Student: Which surface of the target, the flagellar assembly factor FliW from Eubacteriales, does this 82-residue minibinder cover?
The target sequence is MVIQTTRFGEIEVDEKKIIEFEKGIPGIEELKRFIFLTPKESYPIFFLQSIDEKDIALPVVNPYDFKADYNPKVKESVFKEIEIESDEDILVLNVAVVPKDLKKMTVNLAAPILINIKKFKAKQVILDDKQYSIREPMYNMLVSLIQQGGKDDAGAVTQEG
The starting binder is MKKEKLEIARNFLKEVLKKRGNVSRPERVLINIVLNIILPSGDEEIDEIVKKLKELMSDPDEYTEEAEEALEELLRLIEERQ

In silico complex, binder last:
Amino acid sequence: MVIQTTRFGEIEVDEKKIIEFEKGIPGIEELKRFIFLTPKESYPIFFLQSIDEKDIALPVVNPYDFKADYNPKVKESVFKEIEIESDEDILVLNVAVVPKDLKKMTVNLAAPILINIKKFKAKQVILDDKQYSIREPMYNMLVSLIQQGGKDDAGAVTQEG
Amino acid sequence: MKKEKLEIARNFLKEVLKKRGNVSRPERVLINIVLNIILPSGDEEIDEIVKKLKELMSDPDEYTEEAEEALEELLRLIEERQ
Repeated sequence: MVIQTTRFGEIEVDEKKIIEFEKGIPGIEELKRFIFLTPKESYPIFFLQSIDEKDIALPVVNPYDFKADYNPKVKESVFKEIEIESDEDILVLNVAVVPKDLKKMTVNLAAPILINIKKFKAKQVILDDKQYSIREPMYNMLVSLIQQGGKDDAGAVTQEG
Repeated sequence: MKKEKLEIARNFLKEVLKKRGNVSRPERVLINIVLNIILPSGDEEIDEIVKKLKELMSDPDEYTEEAEEALEELLRLIEERQ
């Protein structure tokens, strides 16, 4: 199918890879269907684009690129809810928060989004412990990743799964 | 909100464009991150310039005088709306 998006124009979507948040995402619970976009021109910032609202896309990152020892303790009931059968089926994304001063960008490590890349079911999990910050500084690592990552890109917005 | 998004762009562009043709590759990627965040701005002229810029800056290794002039125009429009 083809959808219109405010940030990325017209994109072709593989309906089999539409990510479903059965209970929605906290704060925008009415939006349940998303597609994962990895635009090369803004790597390592990715987006969860709503299928149903062209203006809504959440900036997200791979947390392991920013904190290699990230190890969120997620309850087994969450894995059952999104039908995880193997650890290799899990994609972890965390929401980036972009303030007025871009150098103060943070990532919410306390609320990872878990995506089952086999079944395309997802949930944002609010962690019960206080091990990880909701406002982890990310700007220095962001700049470092930008300098490293330019040699591998192809420069197109694509759907990945 | 739309005002918050435009303020992000204003603050960043004011700093970066002081360099006048010396915008580094990391800075060009950061500009693209900002461009991907601020749409829709709520202003048709601003949105039109942003769409033009996304084309001009789609390859972070190619930074043209036309792209820099468009960035300067974007900053001018944002400041006029403030």

Tutor: Mostly loops, around the target's Arg7, Glu41 and Lys100, together with a helix bearing Leu142 and Ile146. The binder's second helix supplies most of the contacts. All structures and binding outcomes here are model predictions, not measurements. We compare each mutant with the baseline, the best design so far.

Student: What is the expected outcome of K5D?

Tutor: Binding is likely much impaired, so we keep the starting design. The binder's Lys5, in helix 1, lies near the target's Arg7, another positive charge. Aspartate might seem a better neighbor, but the mutant has no reliable modelled placement, and the contacts don't explain why.

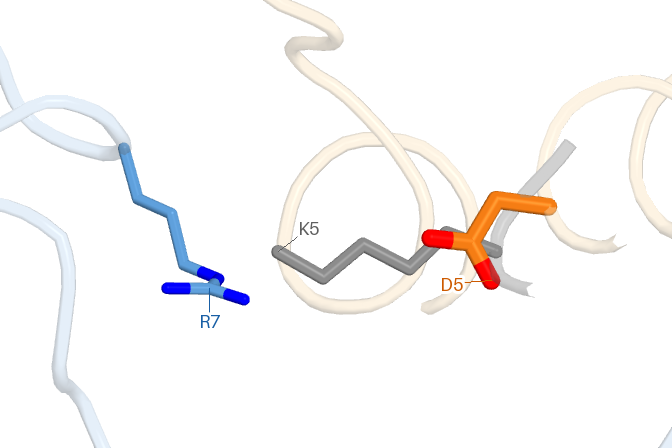
K5D beside the target's Arg7, with the old side chain in gray, the new one in orange and target residues in blue. Each close-up shows one of several predicted models, with close polar atoms joined by dashes; the text follows the consensus of the predictions, so the two can differ.

Student: How do E7Q, F12E and M57T together affect complex formation?

Tutor: It is predicted to be strongly disfavored, with no dependable structure, so all are dropped. In helix 1, the binder's Glu7 forms a salt bridge with the target's Lys100, and its Phe12 rests against the target's Leu102. Its Met57, in helix 3, only grazes the target's Glu41. Losing an ion pair or putting a charge beside leucine could each hurt, but we can't separate them.

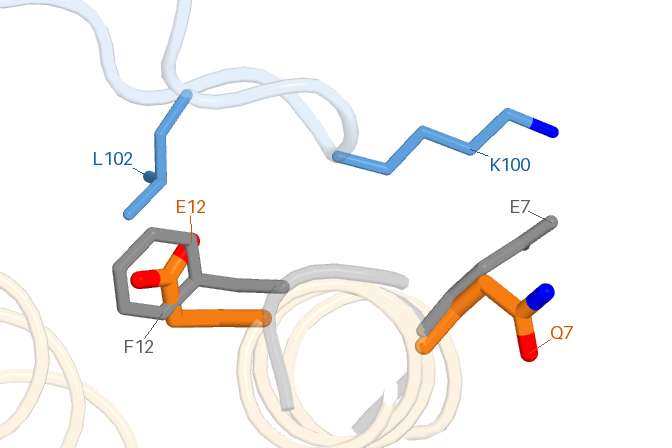
E7Q and F12E with the target's Lys100 and Leu102.

Student: Is the P26L mutant a weaker or stronger partner?

Tutor: Weaker, the prediction suggests, so proline stays. In helix 2, it sits against the target's Ile146 and Gln147. Leucine trades Gln147 for Val143, while the binder's Leu30 loses the target's Leu142 and Ile146. The branched side chain may disturb its neighbor's fit.

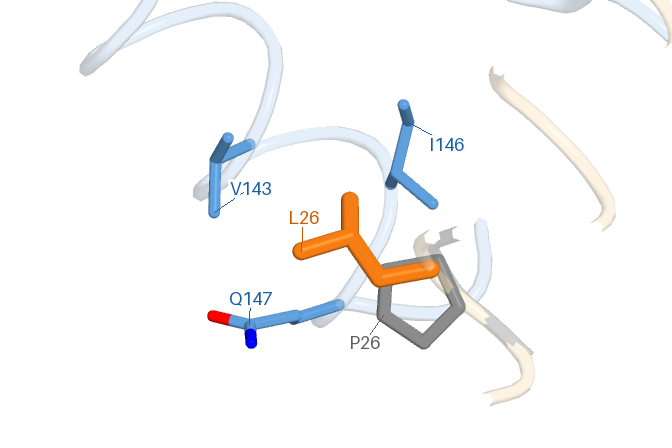
P26L with the target's Val143, Ile146 and Gln147.

Student: Does N36Y gain or lose affinity?

Tutor: It gains predicted affinity and becomes the baseline. The binder's Asn36, in helix 2, hydrogen-bonds to the target's Ser42, touches Phe47 and makes a backbone hydrogen bond to Arg7. Tyrosine keeps the backbone bond and Phe47, hydrogen-bonds to Glu41 in place of Ser42, and lies against Arg7, Phe8, Pro39, Glu41 and Ser42. A large ring with a polar tip probably fills this partly aromatic, partly polar site better. The binder's Ile37 also picks up the target's Pro59.

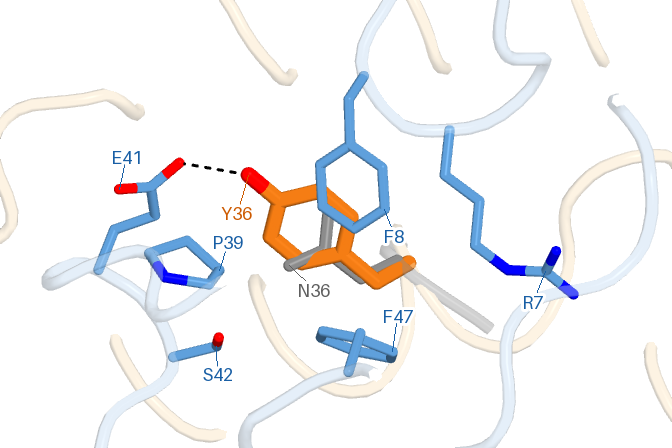
N36Y among the target's Arg7, Phe8, Pro39, Glu41, Ser42 and Phe47.

Student: Is V34W going to bind worse?

Tutor: Yes, worse in the model, and the baseline stands. Valine and tryptophan both meet the target's Leu102 from helix 2. The binder's Ile33 gains the target's Leu142, but its Glu7 and Ile8 lose contact with the target's Lys100 and Val98, respectively. In this setting, the bulky ring may nudge helix 1 away.

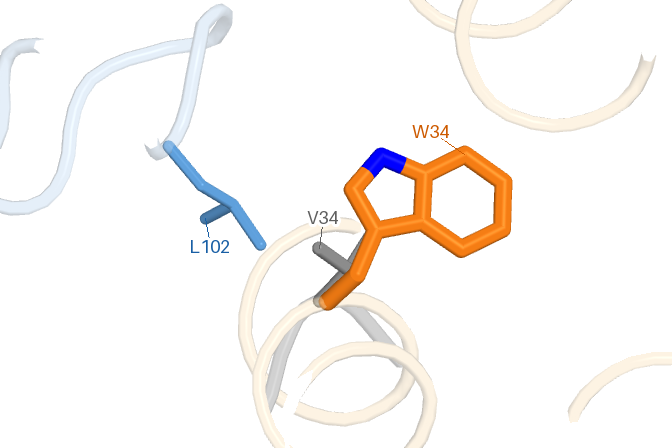
V34W next to the target's Leu102.

Student: Does binding get better or worse with I37T?

Tutor: Much worse, most likely, so we keep isoleucine. From helix 2 it nestles against the target's Pro59 and Val98, whereas the smaller, more polar threonine only brushes Arg7 and Val98. The binder's Glu7 and Asn11 also lose their hold on the target's Lys100, and its Leu39 leaves the target's Thr6. Here threonine seems to give up nonpolar contact with nothing in return.

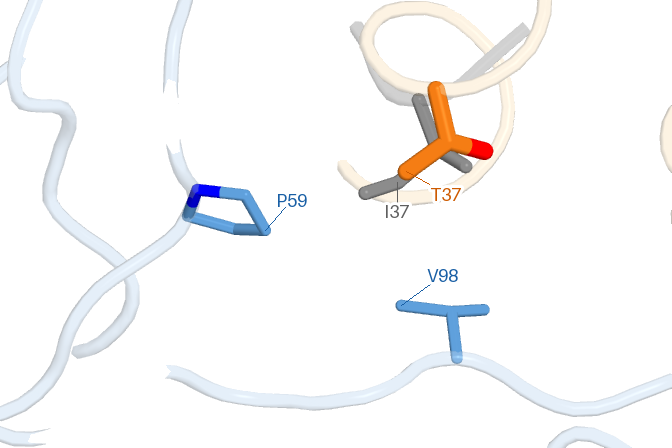
I37T with the target's Pro59 and Val98.

Student: What should we expect from V29L?

Tutor: Binding is likely far poorer than the baseline's, so valine stays. It sits in helix 2 between the target's Ser42 and Ile146. Leucine keeps Ile146 but meets Glu41 instead of Ser42, while the binder's Ile37 loses the target's Pro59 and its Pro60 loses the target's Glu41. I infer that the space suits a shorter side chain.

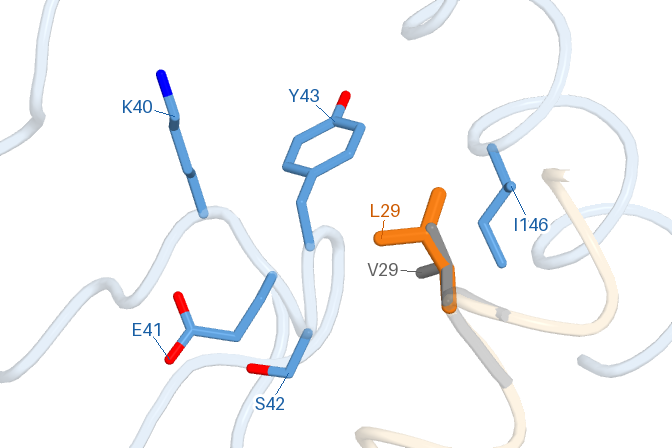
V29L between the target's Lys40 to Tyr43 loop and Ile146.

Student: What happens to complex formation if V29L comes with I37R and P40M?

Tutor: It is predicted to be heavily disfavored, and none is kept. No trustworthy arrangement emerges. Besides repeating V29L, this mutant puts a charge where the binder's Ile37 meets nonpolar residues, and replaces its loop residue Pro40, which touches the target's Thr6 and Asp55. V29L does badly alone, so we can't tell what the others add.

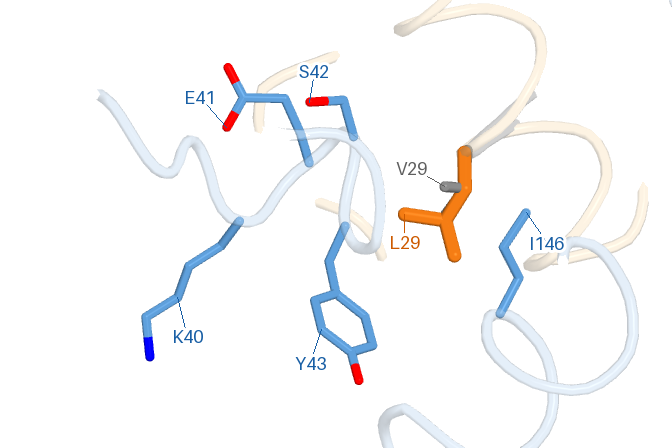
V29L, with the mutant laid onto the earlier design's pose, near the target's Glu41, Ser42 and Ile146.

Student: Does I33L make a stronger or weaker partner?

Tutor: A weaker one, by prediction, so isoleucine remains. In helix 2, it contacts the target's Ser42 and Ile45. Leucine keeps Ile45 but exchanges Ser42 for Met105. The binder's Pro26 gains the target's Val143, yet its Val34 and Ile37 lose the target's Leu102 and Pro59. These side chains are isomers, so branching probably matters here.

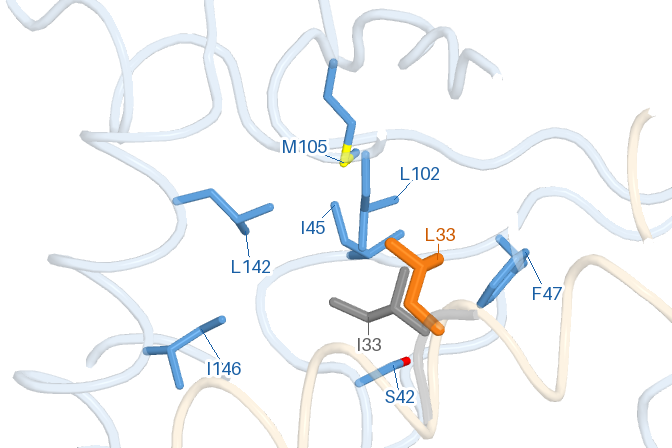
I33L with target residues including Ser42, Ile45 and Met105.

Student: Is affinity gained or lost with F12V?

Tutor: Some computed affinity is lost, and we keep phenylalanine. Valine still reaches the target's Leu102 from helix 1, but the binder's Val34 no longer does. The larger ring may help hold this nonpolar cluster together.

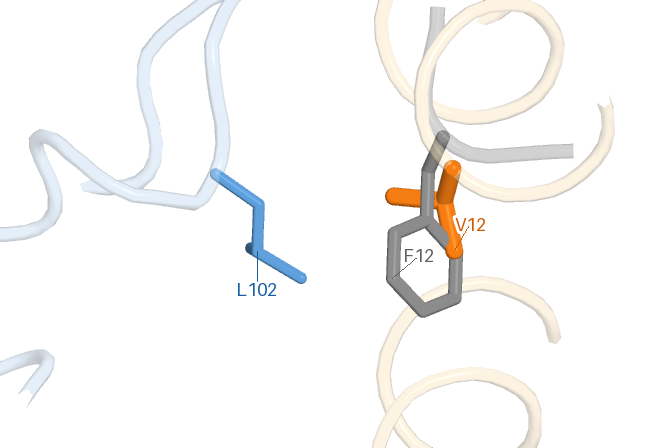
F12V beside the target's Leu102.

Student: Will a mutant with E7D, L30Y and M57N bind worse?

Tutor: Yes, it is expected to bind far worse, and it is set aside. The binder's Glu7 touches the target's Lys100, its Met57 skims the target's Glu41, and its Leu30 sits among the target's Leu102, Tyr139, Leu142 and Ile146. Tyrosine could crowd that hydrophobic patch, but without a credible modelled complex or single mutants, the cause stays open.

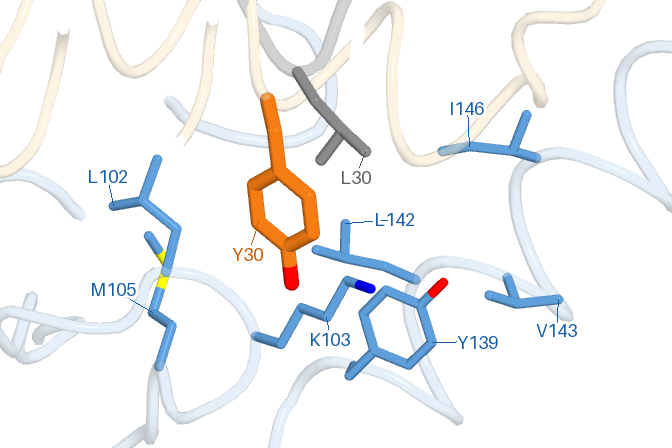
L30Y with target residues including Leu102, Tyr139, Leu142 and Ile146.

Student: Is binding better or worse with K54R?

Tutor: Most likely neither, so lysine stays. From helix 3, both side chains hydrogen-bond to the backbone of the target's Arg7. Either long, positive donor seems to serve.

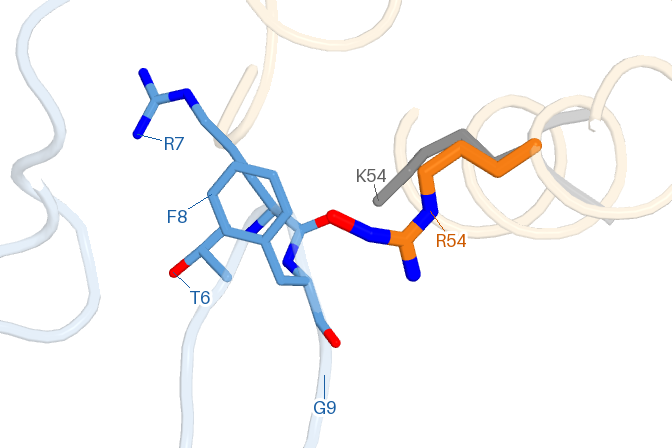
K54R beside the target's Thr6, Arg7, Phe8 and Gly9.

Student: How is L53A expected to compare with the baseline?

Tutor: Binding is likely improved, and this becomes the new baseline. Neither leucine nor alanine at this helix 3 position keeps steady contact with the target, though the binder's Ile33 gains the target's Leu142. The smaller side chain may let the helices settle differently, but the contacts offer little explanation.

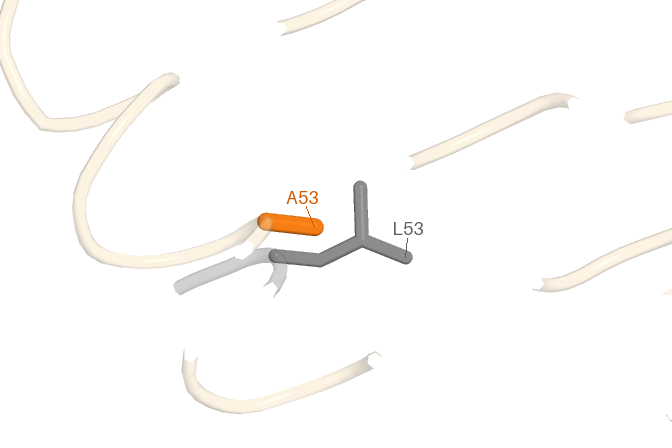
L53A, with no target residue close enough to be drawn.

Student: What do K5N, V34W and I37T together do to complex formation?

Tutor: It is predicted to be favored, and all three enter the baseline. The binder's Asn5 touches the target's Lys100, and the like-charge pairing with Arg7 is gone. Trp34 stays against the target's Leu102 and hydrogen-bonds to the backbone of Lys100. Thr37 keeps the target's Val98 and makes a backbone hydrogen bond to Lys100.

Elsewhere, the binder's Ile8 shifts from the target's Val98 and Pro99 to Asp101, its Leu30 gains Val143, and its Ile38 meets Lys100 as its Glu7 lets go. V34W and I37T each scored poorly alone, on a baseline without L53A. The Lys100 loop appears to sit differently against the binder now, but no single substitution can take the credit.

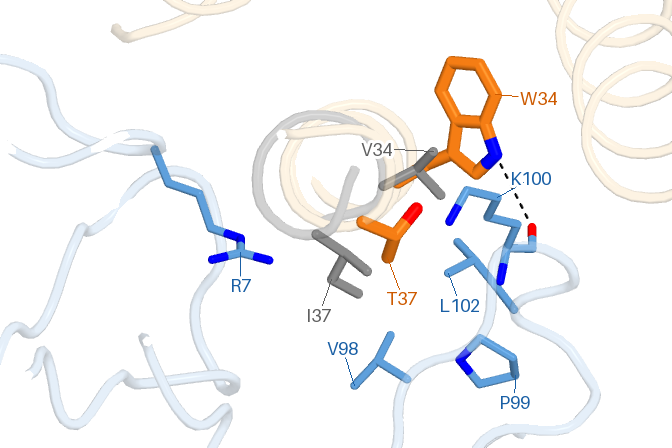
I37T and V34W with target residues including Val98, Lys100 and Leu102.

Student: Does reversing one of them, with T37I, give a weaker or stronger partner?

Tutor: Apparently neither, in the model, so threonine stays. Isoleucine lies against the target's Val98 and Lys100 without the backbone hydrogen bond, and the binder's Tyr36 adds contact with the target's Glu41. That bond therefore seems dispensable, and what suits position 37 evidently depends on its surroundings.

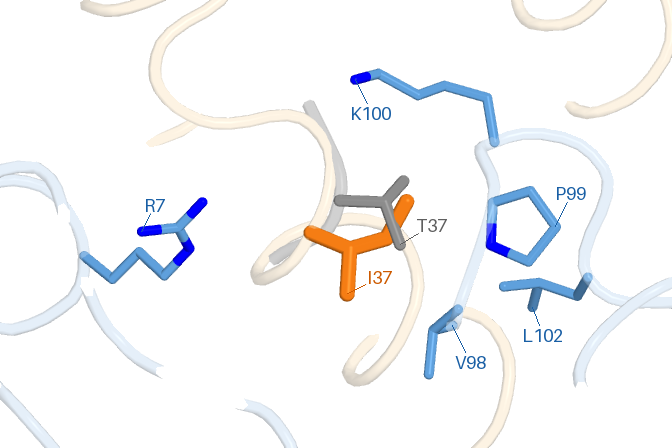
T37I with target residues including Val98, Pro99 and Lys100.

Student: Does P26E gain or lose affinity?

Tutor: Neither; predicted affinity is about conserved, and proline stays. Glutamate keeps the target's Ile146 and Gln147, while the binder's Arg25 gains the target's Gly150 and its Pro40 regains the target's Asp55. Proline itself isn't required, then. Unlike leucine earlier, glutamate preserves the original contacts, which may be why it is tolerated.

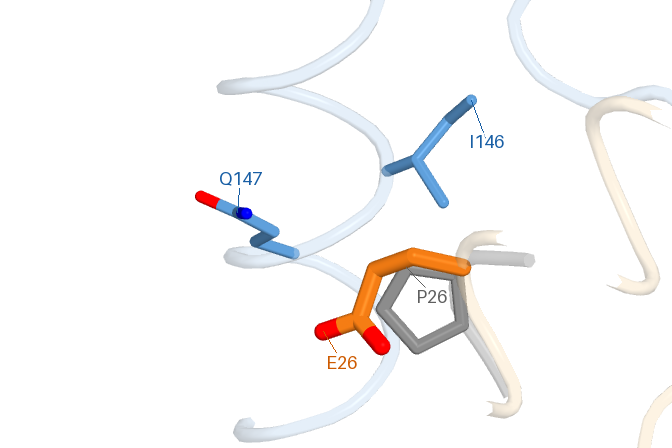
P26E with the target's Ile146 and Gln147.

Student: Which design comes out best overall?

Tutor: The one carrying K5N, V34W, N36Y, I37T and L53A. It is predicted to bind far better than the start, with a confidently modelled interface.
Its sequence is MKKENLEIARNFLKEVLKKRGNVSRPERVLINIWLYTILPSGDEEIDEIVKKAKELMSDPDEYTEEAEEALEELLRLIEERQ

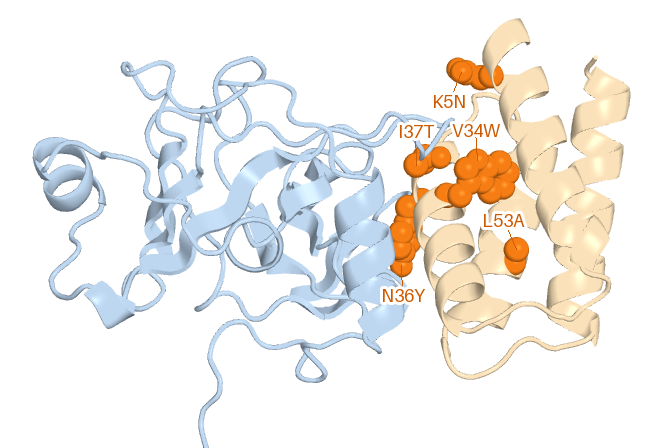
The whole final complex, with the target in pale blue, the binder in pale orange and side chains that differ from the start as orange spheres.

Student: So what does this target want from a binder?

Tutor: The predictions favor a closely fitted helix 2. That means compact Val29 and branched Ile33 by the target's Ser42, Leu30 against its Leu102 and Ile146, and aromatic Tyr36 by its Phe8, Phe47 and Glu41. The binder's position 54 takes lysine or arginine for the target's Arg7 backbone, position 26 takes proline or glutamate, and position 53 favors alanine over leucine. At the target's Lys100 loop, the binder's Asn5 and Trp34 do well in combination, with threonine or isoleucine at 37.

The predictions argue against leucine at binder positions 26, 29 or 33, aspartate at 5 and valine at 12. They also caution against adding Trp34 or Thr37 alone, since each is favored only as part of a combination.